Ranking antibody Fv variants against ClpS

The target was the bacterial ATP-dependent Clp protease adapter protein ClpS: MPEPGGQGDVQLKKKTDLKKPDMYKVIMLNDDYTTMEFVVEVLMKFFQKDPVNAQRIMFEIHEKGAGDVGTFTYDIAQSKVQKVHRYAREKEFPLRCRIEKA

The starting Fv, with heavy (HC) and light (LC) chains each numbered sequentially: VH: EVQLVESGGGLVQPGGSLRLSCAASGFTFNSSHMNWVRQAPGKGLEWVSWISKKGKFAYYADSVKGRFTISRDNAKNSLSLQMNSLRDEDTAVYYCARETTSRNIFAIDVWGQGTTVTVSS VL: DIQMTQSPSSVSASVGDRVTITCRASQGIGFTLAWYQQKPGKAPKFLIYATSSLESGVPSRFSGSGSGTDFTLTISSLQPEDFATYYCLQTLTFKTTFGGGTKVEIK

The predicted pose of the binder on its target:
């Protein structure tokens, strides 16, 4: 429950929470070169998915061309995306993520 | 040879509609995410819209959201941009553009020649 | 939205000069930055992806560096064919953004 008088003169809505950060979805993009096994590994390693969910998400990405792999604050989303890109580059896969405000 | 060829540009009055098309050849079209990028006369590049390779996800610049619709027909190797409620500020050269995932690249690597849209009374 | 601020807006230089163009993101984007070259009347040409990786066929006098919010494109020894406008592009978010462009003029 937000405290009365949170941001002082701001009184537009009853659910004002100036301490909540904006949240961002991380979207993983399908490509023709990254193996399904590598996608599952990335989902488990960087997005903490269990094997069953990682496989389901991998198939979604394959079928739709992209898929939602998690929601985080901006800094965490950006950091995870860069770590995934670095790891994929090390393994010579073109796997890519992008983010959008949730 | 990879080619993107835009068509459908022209002169239209404010509030009018126009549909741009882009014919793709020389690559596997349904393996590529696609973009529209525009450039107003004497101005810089402005991203307009993106669509996933299967056509299930699409994103738009705030300046066109609600007025423009990106779509693709993978059986015909074509990308489209439906532009409604056109405004003077939509006057630009519109580029069809391929996003590649090859070699850890998510950048626009192939551009068409552009088609000119002029919105004028 | 992530704003990309490019500077300078233009630069005049002589053949053989070292030219540096900067691009600043309003929020950290890691290394998800690309550079494009555009000559008058032509579509843009892809130069650099992932901050520093040269696209095939791009001369080695072009280089990119930076991370986070601050990025540079450097032309180590300017050639007559390098007269163009250069754009950076961030690709971290789906609302992707170009910088405003830097026009490089041969003096």
């Amino acid at each position: 429950m937000p405290e009365p008088g949170g941001q002082g003169d701001v009184q537009l809505k009853k659910k004002t929470d100036l301490k909540k950060p904006d949240m961002y979805k991380v979207i993983m993009l399908n490509d023709d070169y990254t193996t399904m096994e590598f996608v599952v590994e990335v989902l488990m390693k960087f997005f903490q998915k269990d094997p069953v969910n990682a496989q389901r998400i991998m198939f979604e990405i394959h079928e739709k061309g992209a898929g939602d792999v998690g929601t985080f604050t901006y800094d965490i989303a950006q950091s995870k995306v860069q770590k995934v890109h670095r790891y994929a580059r090390e393994k010579e896969f073109p796997l890519r993520c992008r983010i959008e405000k949730a | 040879e990879v080619q993107l060829v835009e068509s459908g540009g022209g002169l239209v009055q404010p509030g009018g509609s126009l549909r741009l098309s882009c014919a793709a050849s020389g690559f596997t079209f349904n393996s590529s995410h696609m973009n529209w990028v525009r450039q107003a006369p004497g101005k810089g590049l402005e991203w307009v819209s993106w669509i996933s390779k299967k056509g299930k996800f699409a994103y738009y610049a705030d300046s066109v959201k609600g007025r423009f619709t990106i779509s693709r027909d993978n059986a015909k190797n074509s990308l489209s941009l439906q532009m409604n409620s056109l405004r003077d500020e939509d006057t630009a050269v519109y580029y069809c553009a391929r996003e590649t995932t090859s070699r850890n690249i998510f950048a626009i690597d192939v551009w068409g020649q552009g088609t000119t849209v002029t919105v004028s009374s | 939205d992530i704003q990309m601020t490019q500077s300078p807006s233009s630069v005049s230089a002589s053949v053989g000069d070292r030219v540096t163009i900067t691009c600043r993101a309003s929020q950290g984007i890691g290394f998800t930055l690309a550079w494009y070259q555009q000559k008058p009347g032509k579509a843009p040409k892809f130069l650099i992806y992932a901050t520093s990786s040269l696209e095939s066929g791009v001369p080695s006098r072009f280089s990119g560096s930076g991370s986070g919010t601050d990025f540079t494109l450097t032309i180590s020894s300017l050639q007559p064919e390098d007269f163009a406008t250069y754009y950076c592009l961030q690709t971290l978010t789906f609302k992707t953004t170009f910088g405003g462009g830097t026009k490089v003029e041969i003096k």

All structures and outcomes here were predicted by computer, and none was measured in the lab.

1. The first trial made HC S52→N in CDR-H2, where the serine only grazed target K64. The takeaway was that predicted binding improved, and this variant became the working design. The asparagine brushed target K64 and G65, while LC F94 gained contact with target I99 and LC F31 lost target H85 and R86. Such light local contacts did not clearly explain the gain.

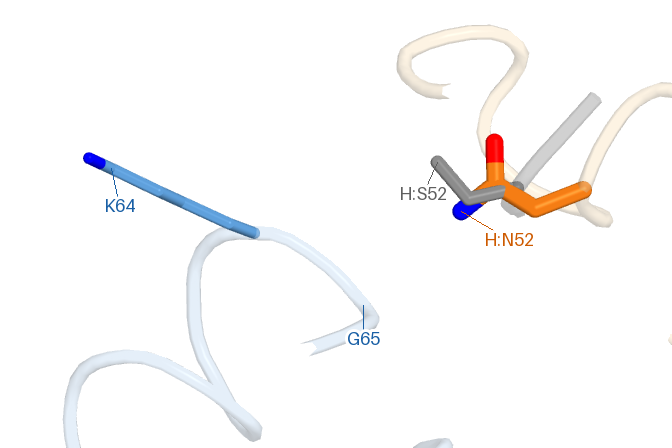
HC S52→N beside target K64 and G65, with the old side chain gray, the new one orange and target residues blue. These views use one predicted model apiece and draw its polar contacts as dashes; only those that persist from model to model count as bonds in the text.

2. HC K56→T replaced a CDR-H2 lysine that skimmed target E63 and K64. In summary, it was a large predicted improvement, and it was carried forward. The threonine hydrogen-bonded to the target K64 backbone, and HC H33, K53 and N104 also picked up contacts. A short hydroxyl side chain probably suited this exposed backbone better than a flexible, positive one next to a target lysine.

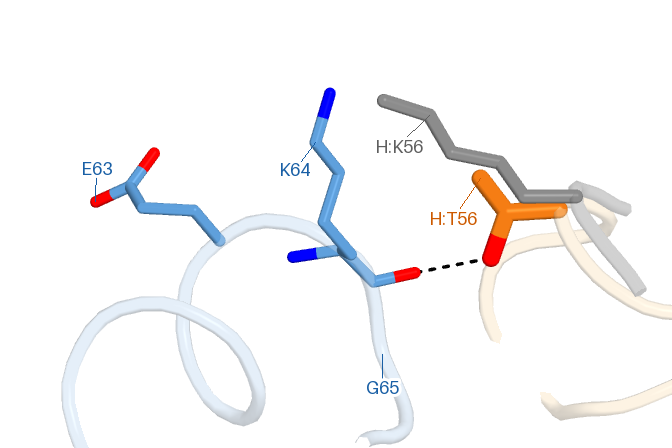
HC K56→T with target E63, K64 and G65.

3. This trial paired HC N104→Q in CDR-H3 with LC F31→S in CDR-L1. The asparagine had hydrogen bonds with target R89 and the F93 backbone and rested on P94; the phenylalanine lay against target Q82. Modelled binding moved upward, and both mutations joined the working design. The glutamine hydrogen-bonded to target R89 and the backbones of H85 and L95, nestling against R89 and P94. The serine made no lasting contact, and HC E99 lost its salt bridge to target R98. Glutamine's extra reach plausibly helped, but neither mutation was tested alone.

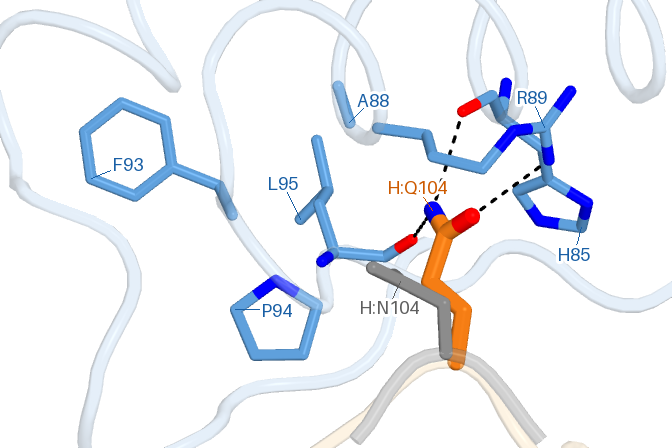
HC N104→Q among target H85, R89, F93, P94 and L95.

4. LC G28→I added a side chain to a CDR-L1 position whose backbone hydrogen-bonded to target Y74. In this binder, it did not appreciably alter predicted binding and was not kept. The isoleucine preserved that bond and leaned on target Q78. LC I29 and T91 gained backbone hydrogen bonds, while HC Q104 lost its bond to target L95, so gains and losses may have cancelled.

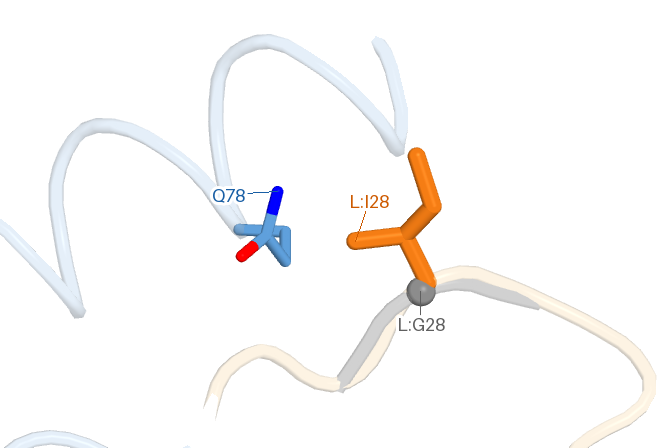
LC G28→I next to target Q78.

5. HC Q104→D put an acid in place of the glutamine that bonded to target H85, R89 and L95. It was predicted to weaken binding greatly, so the glutamine stayed. The aspartate made only a hydrogen bond from its backbone to target R96, the pose shifted, and HC H33 and K53 lost packing contacts. Aspartate is shorter and its side chain cannot donate hydrogen bonds, which probably left it unable to engage the target's backbone carbonyls.

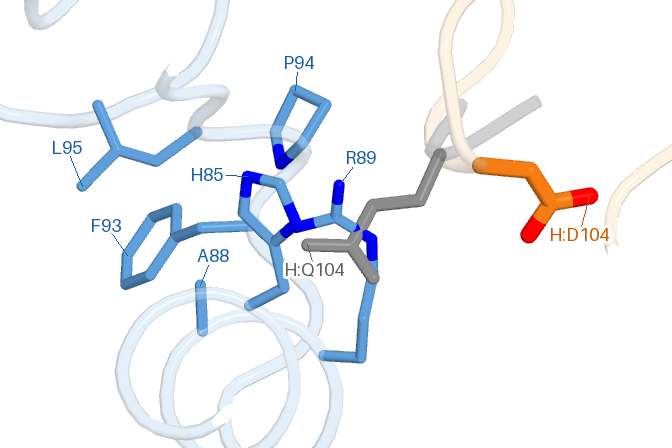
HC Q104→D with target H85, R89, P94 and L95.

6. HC N52→Q lengthened the amide that lightly touched target K64 and G65. The takeaway was that computed binding deteriorated sharply, and the mutation was dropped. The glutamine sat against target G65 and hydrogen-bonded to its backbone, but HC W50 lost target L29, and HC K53 lost target N30 and D31. The longer side chain seemed to win its bond at its neighbors' expense, suggesting that asparagine, between serine and glutamine in size, fitted this space best.

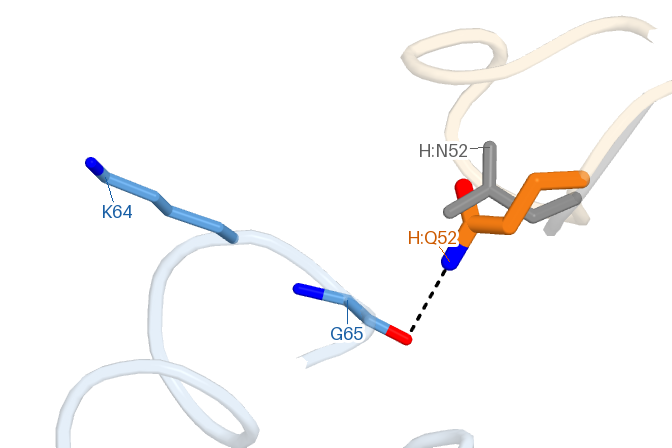
HC N52→Q beside target K64 and G65.

7. HC S102→L and HC Q104→D changed CDR-H3 together. The serine had rested on target Y33, and the glutamine had held its network around target R89. This amounted to a major predicted setback, and neither was kept. The leucine found no steady partner, while the aspartate formed a salt bridge with target R89 but lacked the bonds to the H85 and L95 backbones. Since the aspartate alone had already been costly, the leucine's effect could not be read.

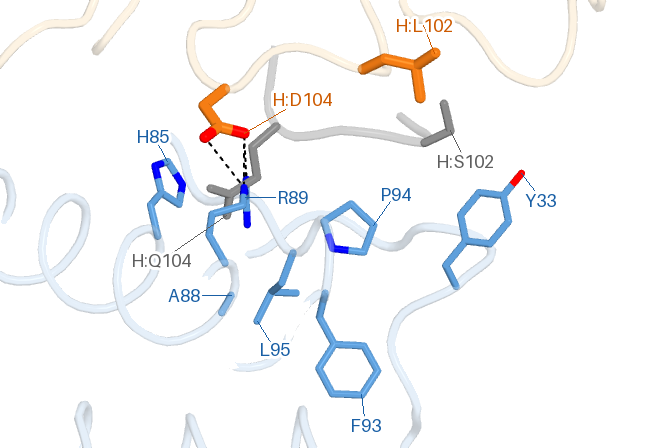
HC S102→L and Q104→D with target Y33, H85, R89 and L95.

8. HC S102→E placed a charge at the position touching target Y33. Relative to the working design, modelled binding moved neither up nor down, and the serine stayed. The glutamate also lay against target Y33 and formed no salt bridge, so its charge apparently had little to contribute.

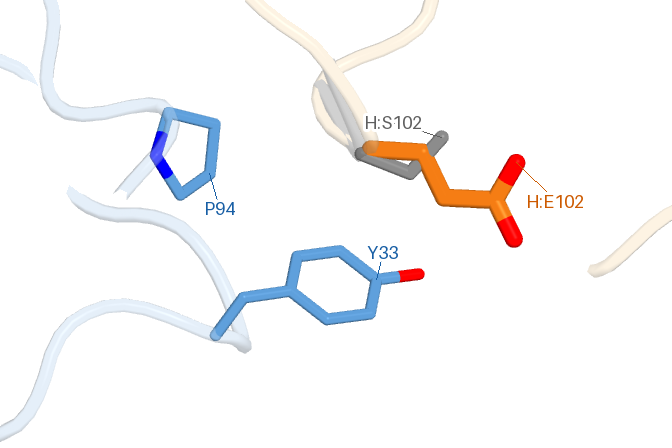
HC S102→E near target Y33 and P94.

9. HC S31→N altered the CDR-H1 serine that hydrogen-bonded to target D32. In this Fv, it made little difference to expected binding and was not adopted. The asparagine instead hydrogen-bonded to target Y33 and pressed against it, while HC K53 lost contact with target N30. It looked like an even trade of polar partners.

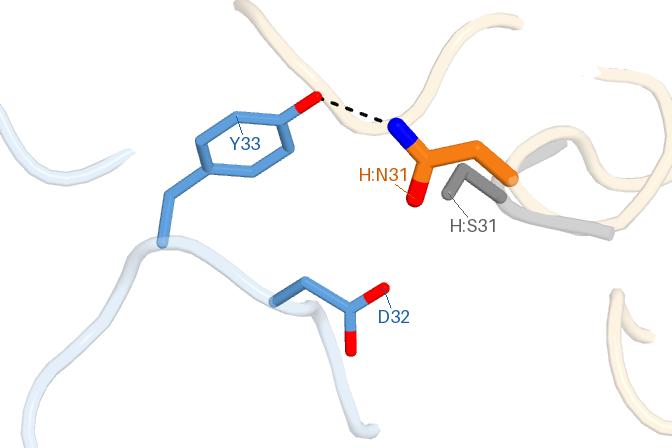
HC S31→N with target D32 and Y33.

10. HC N52→S and HC Q104→N restored the starting residues at the light contact with target K64 and G65 and at the network around target R89. The pair was predicted to weaken binding substantially and was set aside. The serine had no stable contact, and the asparagine hardly reached target R89. This suggested that an amide at HC 104 also needed length, although the first trial implied that the serine could share responsibility.

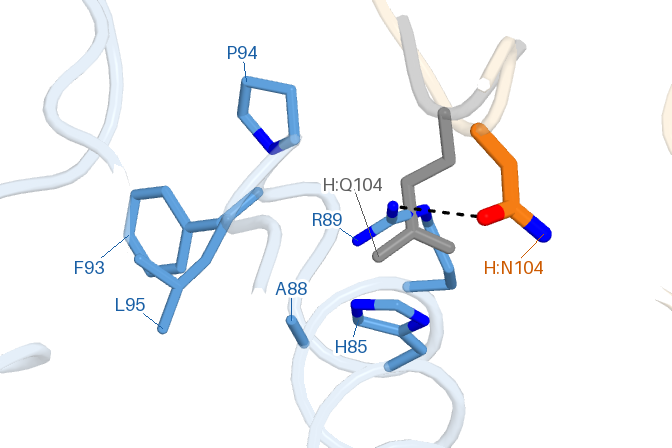
HC Q104→N among target H85, R89, P94 and L95.

11. HC K53→R in CDR-H2 came with HC Q104→D. The lysine had lain across target N30 and D31 and formed a salt bridge with D32; the glutamine had bonded to target H85, R89 and L95. The upshot was a steep fall in predicted binding, so the working design stood. The arginine kept the salt bridge and hydrogen-bonded to target N30, while the aspartate paired with target R89. Again, charge pairing did not appear to replace glutamine's network, and the arginine's own effect remained unknown.

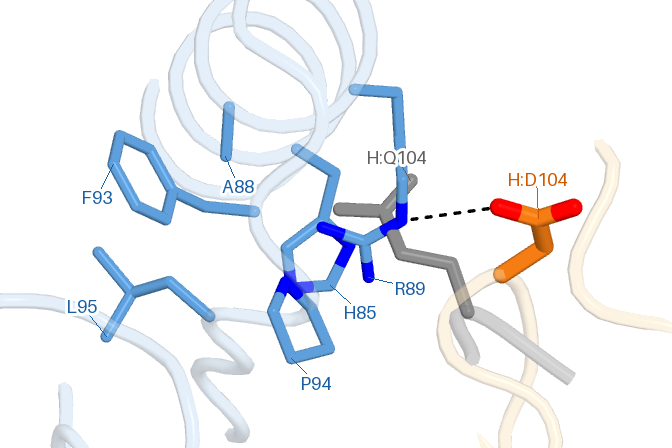
HC Q104→D near target H85, A88, R89 and L95.

12. HC S31→G and LC T96→I, the latter in CDR-L3, removed hydroxyls that hydrogen-bonded to target D32 and R98, respectively. In short, the prediction was a large setback, and both were discarded. The glycine made no lasting contact, and the isoleucine only skimmed target R98. HC K53 and S102 also lost their packing against target N30, D31 and Y33. Either missing bond could have mattered, as could glycine's flexibility.

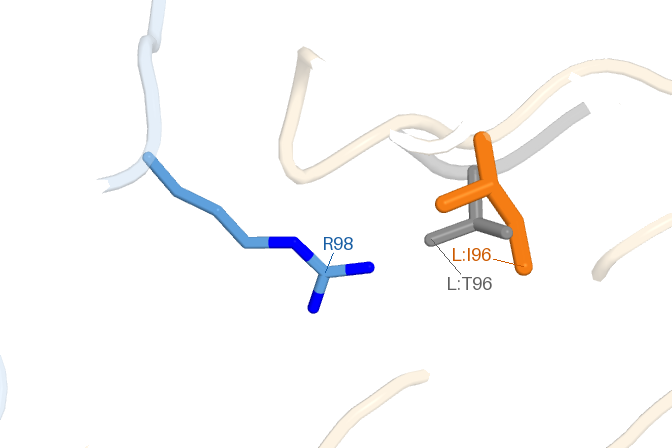
LC T96→I beside target R98.

13. HC F57→Y added a hydroxyl to the CDR-H2 ring lying against target K64 and A66. Modelled binding stayed about level with the working design, which kept its phenylalanine. The tyrosine retained contact with target A66 but not K64, and made no hydrogen bond. The shared aromatic ring was probably the useful part.

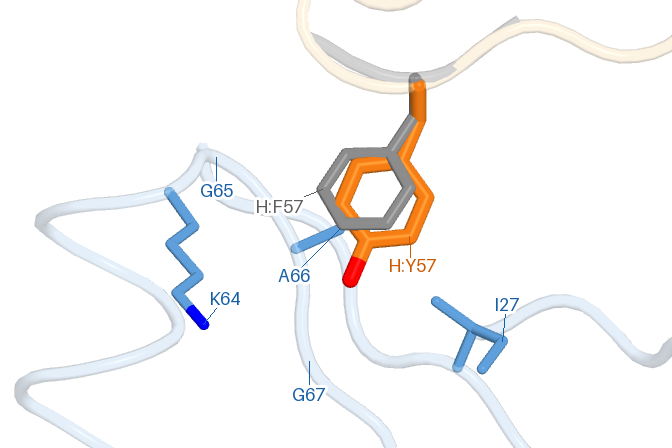
HC F57→Y with target I27, K64, G65, A66 and G67.

14. LC I29→V trimmed a CDR-L1 side chain in marginal contact with target Y74 and Q78. In this binder, it left predicted binding essentially unaltered and was not carried forward. The valine touched the same residues just as faintly, so the missing carbon had probably done little at the interface.

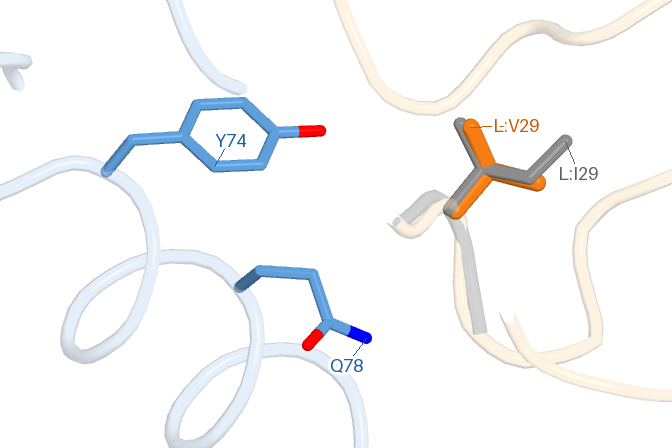
LC I29→V near target Y74 and Q78.

15. LC T93→V swapped a hydroxyl for a methyl on a CDR-L3 residue whose backbone hydrogen-bonded to target R98. It was predicted to leave binding about the same, and the threonine stayed. The valine kept that bond and added contact with target I99, while LC F94 traded target L29 for E100. The tolerance likely reflected a main-chain bond that both similarly shaped residues could make.

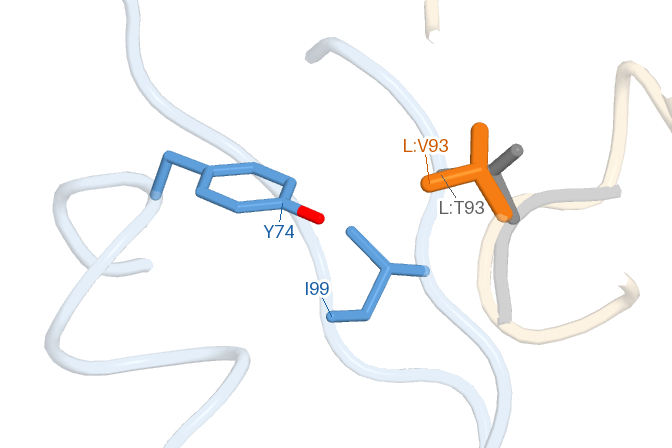
LC T93→V with target Y74 and I99.

16. LC I29→L moved the branch point of the isoleucine that grazed target Y74 and Q78. The takeaway was that computed binding held steady, and the working design was unchanged. The leucine made the same glancing contacts, suggesting that the target did not discriminate among these aliphatic shapes.

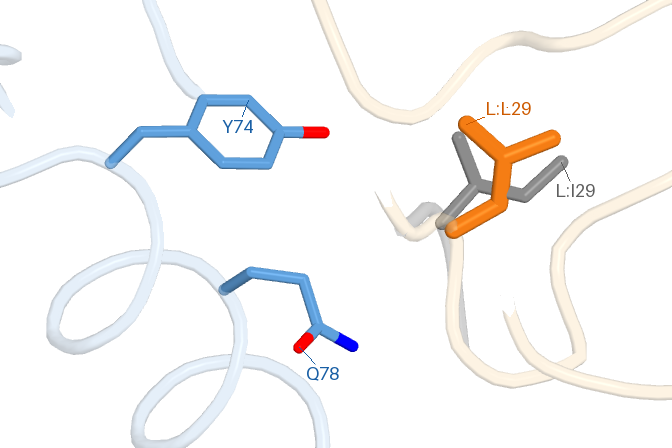
LC I29→L beside target Y74 and Q78.

The best design overall came from trial 3 and carried HC S52→N, HC K56→T, HC N104→Q and LC F31→S. Its predicted binding was far better than that of the starting Fv, and its interface was modelled with confidence.

Its sequence: VH: EVQLVESGGGLVQPGGSLRLSCAASGFTFNSSHMNWVRQAPGKGLEWVSWINKKGTFAYYADSVKGRFTISRDNAKNSLSLQMNSLRDEDTAVYYCARETTSRQIFAIDVWGQGTTVTVSS VL: DIQMTQSPSSVSASVGDRVTITCRASQGIGSTLAWYQQKPGKAPKFLIYATSSLESGVPSRFSGSGSGTDFTLTISSLQPEDFATYYCLQTLTFKTTFGGGTKVEIK

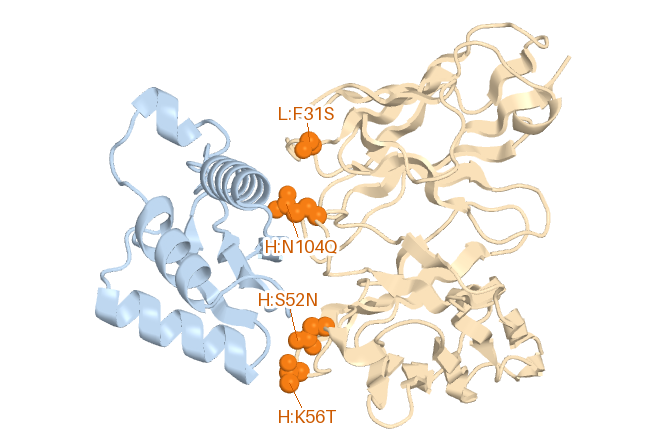
The whole final complex, with the target pale blue, the binder pale orange and side chains that differ from the start as orange spheres.

Across the target's strands, the predictions favored hydrophobic side chains supported by hydrogen bonds. LC L92 and F94 paired backbone to backbone with target I99 and between them covered target I27, L29, Q78 and V81. HC H33 and W50 met target L29, HC Y59 bonded to target E100, and HC E99 and F106 engaged target R96. These positions were never varied, so their importance was inferred from structure alone. The favored design also kept a positive HC K53 and a polar HC S31 facing target D32, and the LC T96 hydroxyl facing target R98.

The clearest predicted preferences were for neutral polar side chains of suitable length: glutamine at HC 104 to reach target R89 and the H85 and L95 backbones, threonine at HC 56 for the target K64 backbone, and asparagine at HC 52. Either phenylalanine or tyrosine served at HC 57, and the single mutations at HC 31, HC 102 and LC 28, 29 and 93 made little difference.

The predictions disfavored aspartate at HC 104 even when it formed a salt bridge, glutamine at HC 52, and removing the HC 31 and LC 96 hydroxyls together. An added contact was a poor guide by itself: the salt bridge from HC E99 to target R98 returned in every variant that fell sharply, each of which lost contacts elsewhere.